User: The target is an ABM domain-containing protein from Pseudomonadaceae, possibly just one domain of it, and the binder is a 117-residue nanobody.

Target sequence: MQYAEEIHTAIRFAFDPERRQALLEGLAPRLAACLASHQGLLESSLEVGTDGDWLVQRSRWRSPQAAHQALGDGSCGAQLLGEAIWRYGARSVWFE

Starting nanobody: DVQLVESGGGVVQPGGSLRLSCVASGYTFVIYIMGWYRQAPGKEREKVAHIDPRGSTDYADSAKGRFTISRDESKNTVYLQMNSLRPEDTAAYYCRAYNQVFNYDYWGQGTLVTVSS

Here is the predicted structure of the unmutated complex.
């Protein structure tokens, strides 16, 4: 039985199809490694759009504080969300 | 860790235009709902415009048709283009960055806009 405090995050990346390889081969492994380095991560998966223009990183966290450690300001996750645009060429990134 | 700095305010005549800029620091700017608010002396601070990470916009009635909010993710900057300015637009204008997931709520220091004949 899971605690009532567990939360889910879904982060959508939108991009032109020409950027798909950069996001899948560059960004995605680094983001997975960042998230996995946090003990509060219970489950995470990457959904890849069949149209070639989106990805969604879905994660389940032990607590809001655990998600904050991984994705809040100053974290490796926050840096990688910015890099999705500035280094890897995504058009936008948001929490669903 | 997000810091917002507004610029572009000034004194203009009625009917004039100004473009406000808000430069954000921090990598997480790209996931924030960004907004412009204003406060005239003796009045409550009010929303002018919002723009979310997807580019979807929302305007106060007083701004519709005259003001345009936009964002440039590559420059960490949000803009407010203000056209057809009126004396009632005179206010301090504030940039806001908001993240509902972690309840971050950041405000800039403001830039003054004066519209006088």
């Amino acid at each position: 039985m899971q605690y009532a405090e567990e939360i889910h995050t879904a982060i959508r990346f939108a991009f032109d199809p020409e950027r798909r390889q950069a996001l899948l081969e560059g960004l995605a492994p680094r983001l997975a490694a960042c998230l996995a380095s946090h003990q509060g991560l219970l489950e995470s998966s990457l959904e890849v759009g069949t149209d070639g223009d989106w990805l969604v990183q879905r994660s389940r966290w032990r607590s809001p504080q655990a998600a904050h450690q991984a994705l809040g300001d100053g974290s490796c996750g926050a840096q990688l969300l910015g890099e999705a645009i500035w280094r890897y060429g995504a058009r936008s990134v948001w929490f669903e | 860790d997000v810091q917002l700095v507004e610029s572009g305010g000034g004194v203009v005549q009625p009917g004039g235009s100004l473009r406000l800029s808000c430069v954000a620091s921090g990598y997480t700017f790209v996931i924030y709902i960004m907004g412009w608010y204003r406060q005239a002396p003796g009045k409550e601070r009010e929303k002018v415009a919002h723009i979310d990470p997807r580019g979807s916009t929302d305007y106060a009635d007083s701004a519709k048709g005259r003001f345009t909010i936009s964002r440039d993710e590559s420059k960490n900057t949000v803009y407010l283009q203000m056209n057809s300015l009126r004396p009632e637009d005179t206010a301090a204008y504030y940039c806001r960055a908001y993240n509902q997931v972690f309840n971050y709520d950041y405000w800039g220091q403001g830039t003054l806009v004066t519209v006088s004949s």

Where is the site?

Expert: It spans the target's helical residues Ala67, His68, Leu71, Ala78, Leu81, Gly82 and Ile85, loop residues Gly72 and Asp73, and the strand from Ser92 to Phe95. Numbering is sequential along each chain, with no antibody scheme. All structures and binding effects here are computed predictions, not experimental measurements. Each variant is compared with the template, the best design so far, and edits always refer to the nanobody.

User: Pro53 in CDR2 rests against the target's Trp94. What does p.Pro53Lys do?

Expert: It ranks far worse, and no reliable pose emerges. Proline probably offers the indole a compact nonpolar surface while stiffening the loop, which a flexible, charged lysine cannot do.

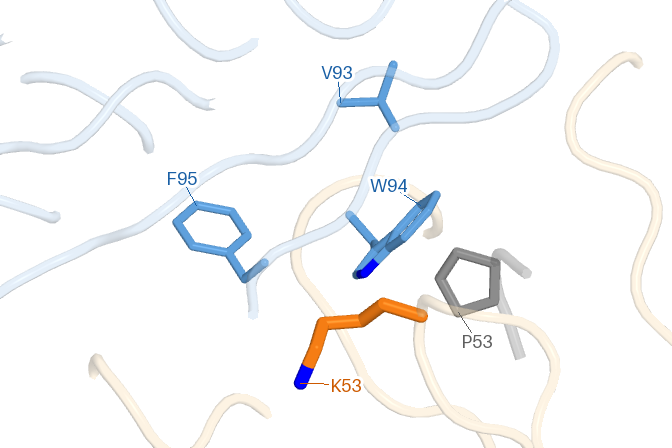
The p.Pro53Lys edit beside target Val93, Trp94 and Phe95, with the old side chain gray, the new one orange and target residues blue. Only one of the repeated predictions is pictured each time, with dashes for its possible hydrogen bonds; the text counts only contacts that most of the models share.

User: Tyr32 in CDR1 hydrogen-bonds to the target's Asp73. How does p.Tyr32Arg fare?

Expert: This variant underperforms badly in silico, and its placement is uncertain. Arginine can pair with aspartate, but the tyrosine's ring shape and hydroxyl position may matter more than charge.

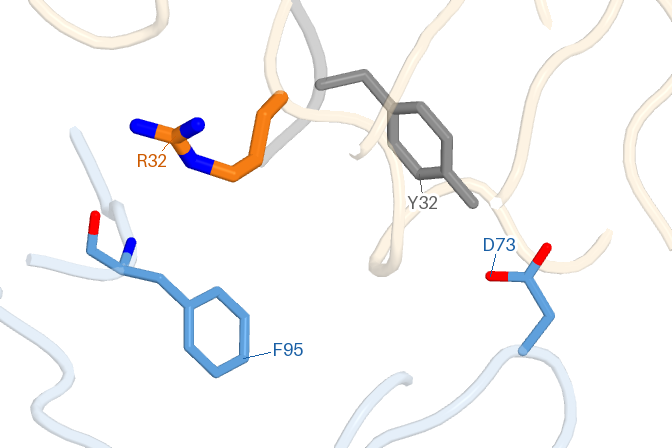
The p.Tyr32Arg variant laid onto the earlier design's pose, near target Asp73 and Phe95.

User: In CDR1, Tyr27 touches target Gln79 and Trp86, while Ile31 meets Leu81, Val93 and Phe95. What about p.Tyr27Ile with p.Ile31Trp?

Expert: The pair is expected to hurt greatly, and yields no dependable complex. Tryptophan may be too large for the space at 31, though the two edits cannot be separated.

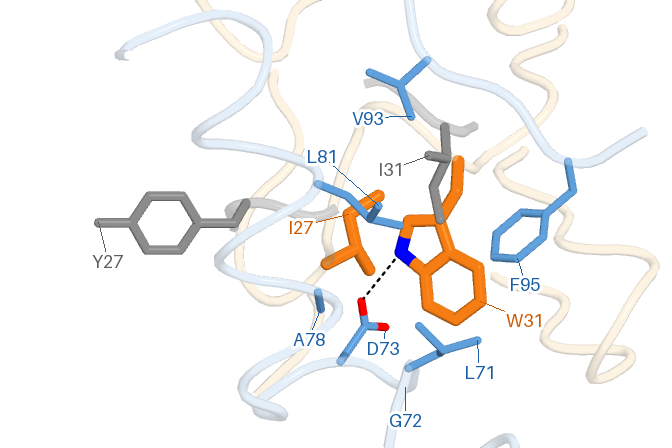
The p.Tyr27Ile and p.Ile31Trp edits, with target residues including Asp73, Leu81, Val93 and Phe95.

User: Take p.Pro53Leu with p.Val101Pro. Pro53 lies on target Trp94, and Val101 in CDR3 on Phe95.

Expert: Together they rank far worse, with no convincing pose. Moving proline out of one loop and into another could reshape both where they meet the target strand, so neither takes the blame alone.

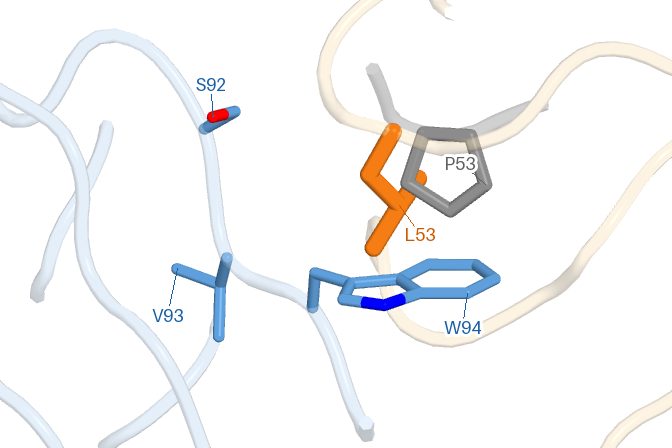
The p.Pro53Leu edit beside target Ser92, Val93 and Trp94.

User: Phe102 in CDR3 nestles among target Ala67, His68, Leu71 and Gly72. What happens with p.Phe102Tyr?

Expert: It underperforms by a wide margin in silico, and the binder cannot be placed with confidence. The added hydroxyl plausibly lacks room or a polar partner in this largely nonpolar niche.

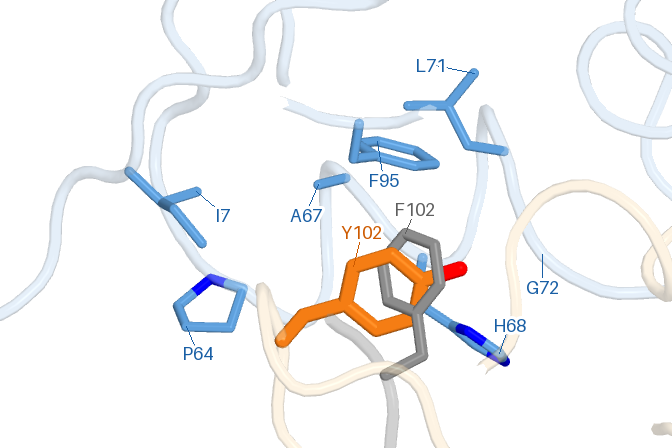
The p.Phe102Tyr edit, with target residues including Ala67, His68, Leu71 and Gly72.

User: Tyr104 in CDR3 hydrogen-bonds to target His68 and the Asp73 backbone, and lies against both residues and Gly72. And p.Tyr104Arg?

Expert: That ranks worse. Arg104 keeps the bond and contact with His68 but loses Gly72 and Asp73, while the binder's Phe102 picks up target Phe95. Tyrosine seems better shaped to bridge helix and loop.

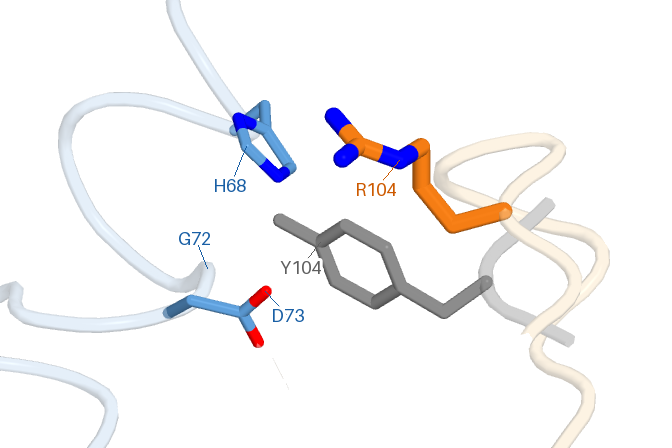
The p.Tyr104Arg edit beside target His68, Gly72 and Asp73.

User: Suppose p.Val30Tyr accompanies p.Tyr104Phe. Val30 in CDR1 touches target Ile85, and Tyr104 spans His68, Gly72 and Asp73.

Expert: The combination is expected to hurt severely, and no trustworthy pose results. Phenylalanine lacks the hydrogen-bonding hydroxyl, and tyrosine at 30 may crowd the target helix. Either could be responsible.

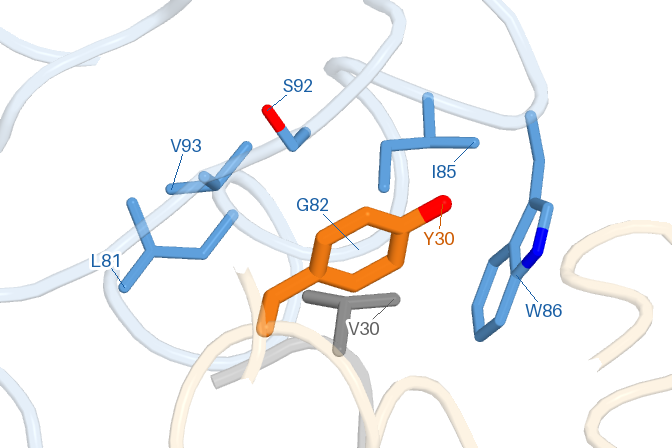
The p.Val30Tyr edit, with the variant laid onto the earlier design's pose, near target Leu81, Gly82, Ile85 and Trp86.

User: Ile31 sits against target Leu81, Val93 and Phe95. What comes of p.Ile31Thr?

Expert: It outperforms the starting design in silico and becomes the template. Thr31 keeps Val93 and Phe95 but releases Leu81. Threonine is branched like isoleucine yet smaller, which may let CDR1 settle more comfortably.

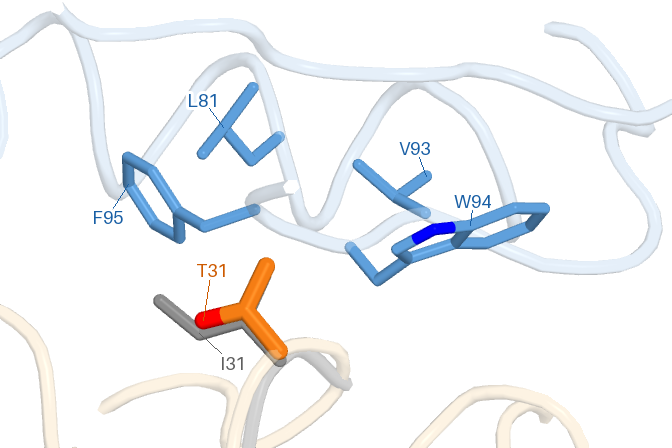
The p.Ile31Thr edit among target Leu81, Val93, Trp94 and Phe95.

User: In this template, Tyr27 lies against target Asp73 and Gly74. How does p.Tyr27Val compare?

Expert: It ranks far worse. Val27 only grazes Asp73. The binder gains a Thr28 backbone bond to Asp73, plus contacts from Thr31 to Leu81 and Tyr32 to Asp73. However, its Thr31 loses Val93, its framework Glu73 loses Ile85, and its Tyr104 loses Gly72. These mixed shifts do not clearly explain so large a drop.

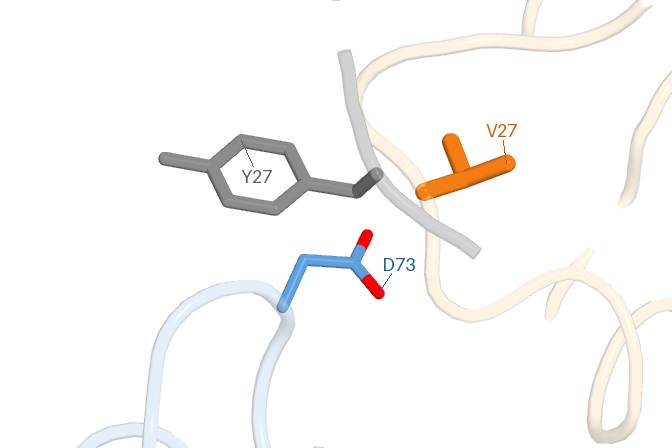
The p.Tyr27Val edit near target Asp73, with the old binder laid onto the new pose.

User: What about p.Tyr27Gln plus p.Tyr32Arg? Tyr27 touches target Asp73 and Gly74, and Tyr32 hydrogen-bonds to Asp73.

Expert: The pair underperforms in silico. Gln27 bonds through its backbone to Asp73, bonds to the Gly74 backbone and touches Ala78, while Arg32 forms a salt bridge with Asp73. Among other shifts, the binder's Phe102 and Tyr104 both lose Gly72, and its Glu73 loses Ile85. The new polar links may come at the expense of fit elsewhere.

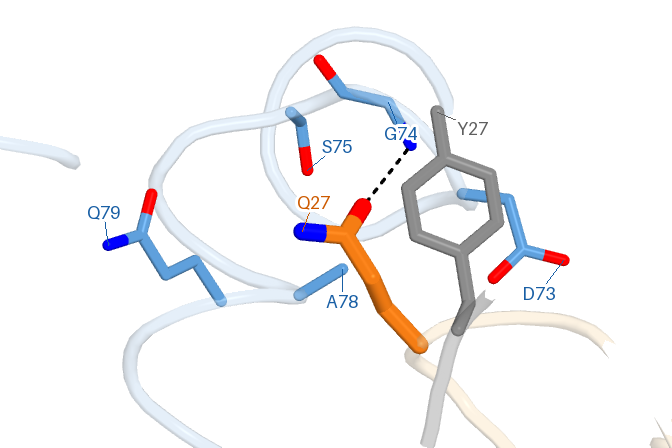
The p.Tyr27Gln edit, with target residues including Asp73, Gly74 and Ala78.

User: Val30 now contacts target Leu81, Gly82 and Ile85. What is the effect of p.Val30Gly?

Expert: It is expected to hurt considerably. Gly30 leaves those helix residues and merely brushes Val93, although the binder's Phe102 gains Phe95. Removing the side chain probably leaves a nonpolar gap and loosens CDR1.

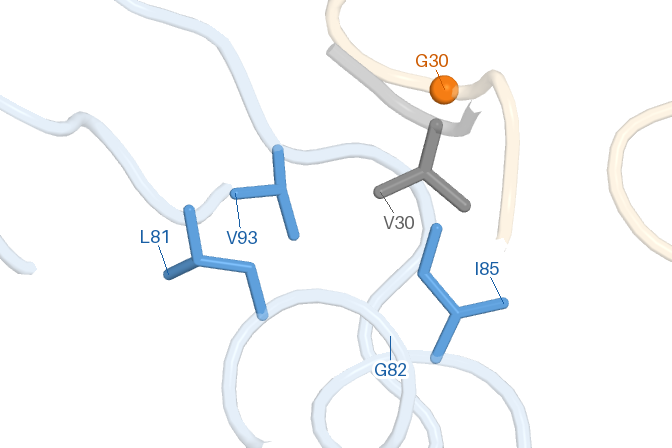
The p.Val30Gly edit beside target Leu81, Gly82, Ile85 and Val93.

User: Phe102 still meets target Ala67, His68, Leu71 and Gly72. How about p.Phe102Pro?

Expert: This variant ranks far worse and has no well-defined pose. Proline lacks the reach of a phenyl ring and may also bend CDR3 out of shape.

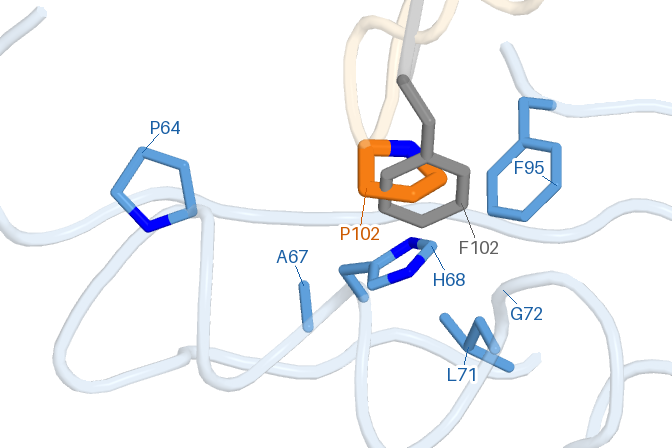
The p.Phe102Pro edit, with target residues including Ala67, His68, Leu71 and Gly72.

User: And p.Phe102Leu, replacing the same ring against the same target residues?

Expert: It underperforms the template in silico. Leu102 holds Leu71 and reaches Phe95, but gives up Ala67, His68 and Gly72. Being hydrophobic is apparently insufficient without the ring's broad, flat face.

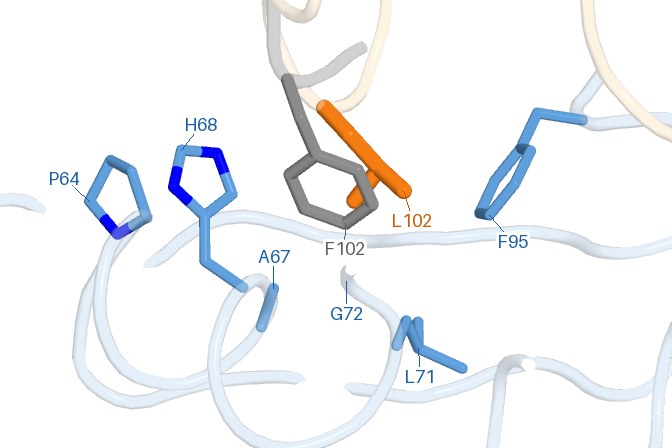
The p.Phe102Leu edit, with target residues including Ala67, His68, Leu71 and Phe95.

User: Consider p.Ile33Val with p.Asn99Gln. Ile33 in CDR1 has no persistent target contact, and Asn99 in CDR3 only skims target Phe95.

Expert: The pair is expected to help, and both edits join Thr31 in the template. Gln99 now rests on Phe95, Val33 stays clear of the target, and the binder's Tyr104 loses its packing against His68 but keeps the hydrogen bond. Glutamine's extra methylene may supply useful reach, though an indirect contribution from Val33 is also possible.

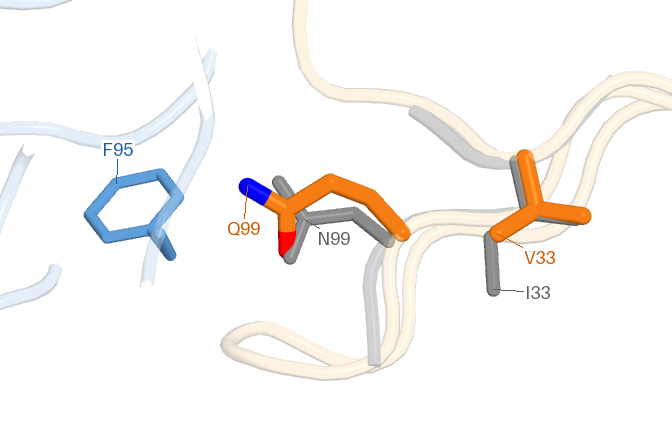
The p.Ile33Val and p.Asn99Gln edits, shown with target Phe95.

User: What happens with p.Phe102Tyr and p.Tyr104Trp together? Phe102 occupies its niche by target Leu71, while Tyr104 bonds to His68 and the Asp73 backbone and touches Gly72.

Expert: They rank far worse. Tyr102 moves to target Ile7, Thr9 and Phe95, and Trp104 covers His68, Leu71 and Gly72 without the old hydrogen bonds. The binder's Tyr32 and Tyr106 lose their bonds to Asp73, and its Asp1 comes near that like charge. The larger rings appear to displace the interface.

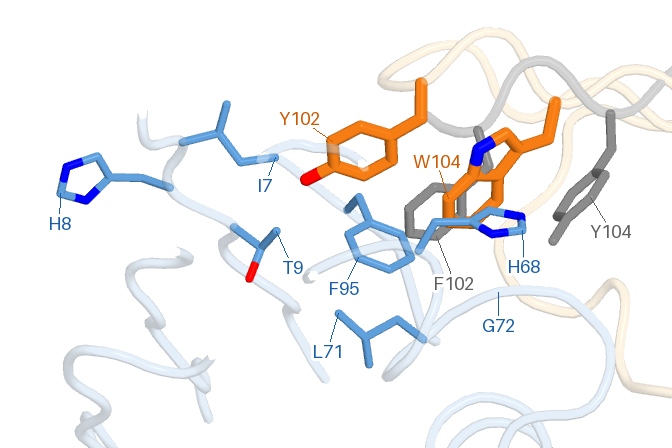
The p.Phe102Tyr and p.Tyr104Trp edits, with target residues including Ile7, Thr9, His68, Leu71 and Phe95.

User: Tyr27 still touches target Asp73 and Gly74. How does p.Tyr27Val fare on the current template?

Expert: Here it outperforms the template in silico and is carried forward. Val27 makes only glancing contact with Asp73, and the binder's Thr28 gains a backbone bond to that residue. Its Val30 trades Leu81 and Gly82 for Val93, while Thr31 trades Val93 for Leu81. The same edit ranked far worse before Val33 and Gln99 arrived, so its value seems to depend on them. The Thr28 bond forms both times and cannot alone explain the reversal.

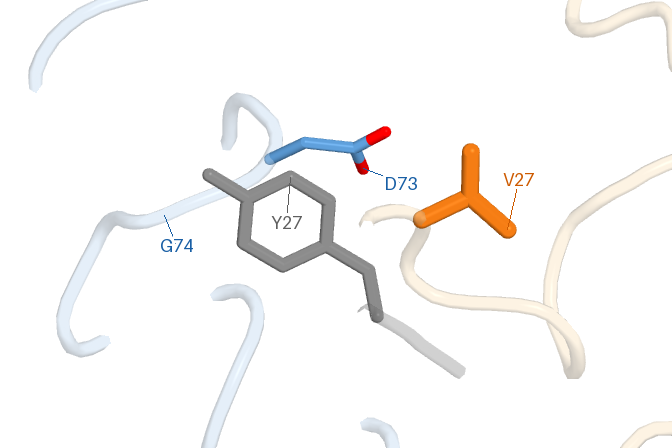
The p.Tyr27Val edit beside target Asp73 and Gly74.

User: Take p.Val27Lys with p.Tyr104Thr. Val27 hardly reaches target Asp73, while Tyr104 lies against and bonds to His68 and Asp73.

Expert: This is expected to hurt. Lys27 forms a salt bridge with Asp73, but Thr104 loses His68 and scarcely meets Asp73. The binder's Thr28 loses both its Asp73 bonds and its Ala78 contact, although Tyr106 regains a bond to Asp73, Val30 regains Gly82 and Thr31 regains Val93. The gains probably fail to cover those losses, with neither edit isolated.

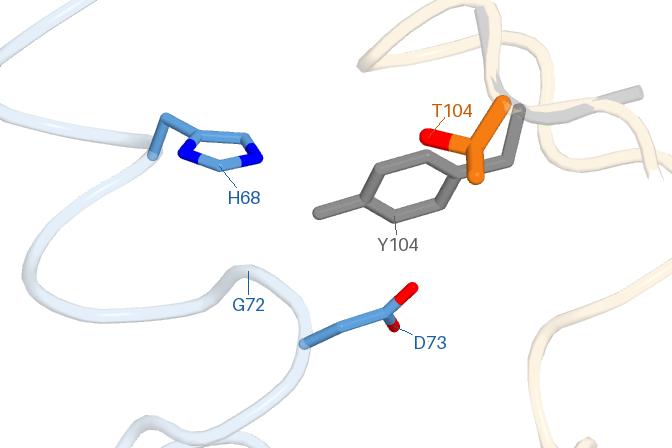
The p.Tyr104Thr edit near target His68, Gly72 and Asp73.

User: What does p.Phe102Leu do in this background, where Phe102 again contacts target Ala67, His68, Leu71 and Gly72?

Expert: It ranks far worse. Leu102 again touches only Leu71 and Phe95, and now the binder's Tyr104 also loses its contact and backbone bond with Asp73, despite gaining Gly72. The ring at 102 may help hold its neighbour in position.

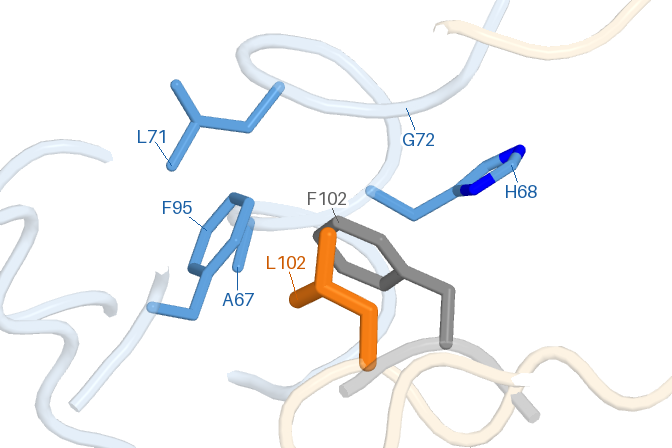
The p.Phe102Leu edit among target Ala67, His68, Leu71, Gly72 and Phe95.

User: Thr31 touches target Leu81 and Phe95, and Arg54 in CDR2 lies along Trp94. How about p.Thr31Ser with p.Arg54Pro?

Expert: The variant underperforms in silico. Ser31 keeps Phe95 but loses Leu81, while Pro54 still meets Trp94. Threonine's missing methyl could account for this, as could proline's constraint on CDR2.

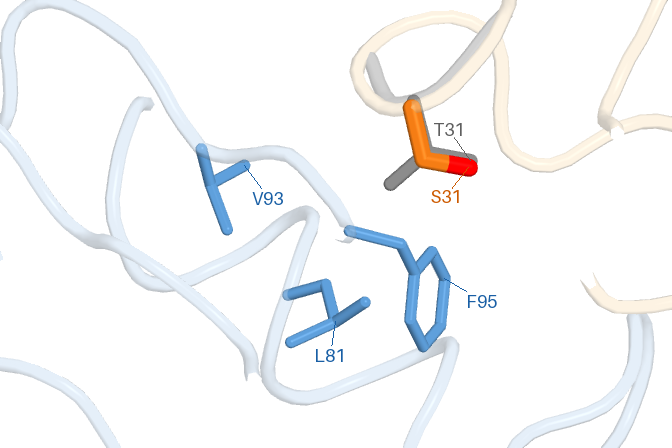
The p.Thr31Ser edit beside target Leu81, Val93 and Phe95.

User: Which design comes out best overall?

Expert: The template carrying p.Tyr27Val, p.Ile31Thr, p.Ile33Val and p.Asn99Gln. It ranks far better than the start, and its interface is predicted with confidence.

Final sequence: DVQLVESGGGVVQPGGSLRLSCVASGVTFVTYVMGWYRQAPGKEREKVAHIDPRGSTDYADSAKGRFTISRDESKNTVYLQMNSLRPEDTAAYYCRAYQQVFNYDYWGQGTLVTVSS

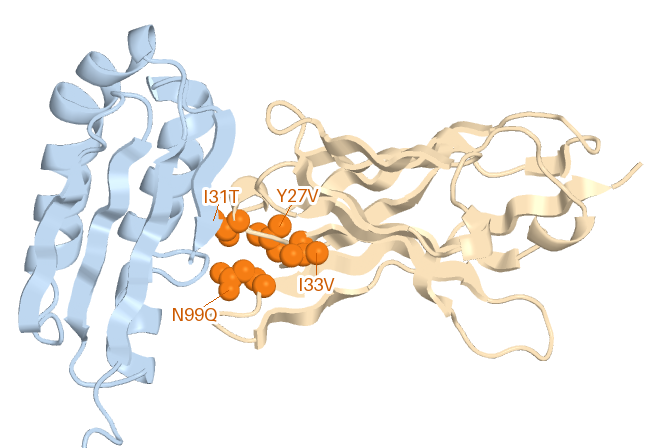
The whole final complex, with the target pale blue, the binder pale orange and side chains that differ from the start as orange spheres.

User: So what does this target want from a binder?

Expert: The predictions favor close-fitting nonpolar contacts around neutral hydrogen-bond donors. In the binder's CDR3, they favor phenylalanine at 102 against target Ala67, His68, Leu71 and Gly72, and tyrosine at 104 to link His68 with the Asp73 backbone. The binder's Thr28 and Tyr32 supply further bonds to Asp73.

Compact, branched side chains suit CDR1: valine at 30 against target Ile85 and Val93, and threonine at 31 against Leu81 and Phe95. Along the target strand, the binder's Pro53 and Arg54 cover Trp94, while Val101 and Gln99 meet Phe95. Gln99 is favored as a pair with Val33, and valine at 27 only once both are present.

The predictions argue against replacing the binder's Phe102, Tyr104 or Pro53, or removing the side chain at 30. Large aromatics at 30 or 31 are also suspect, though they appear only in paired edits. A positive charge facing target Asp73 is no shortcut either, since both variants that form a new salt bridge there rank worse than their templates.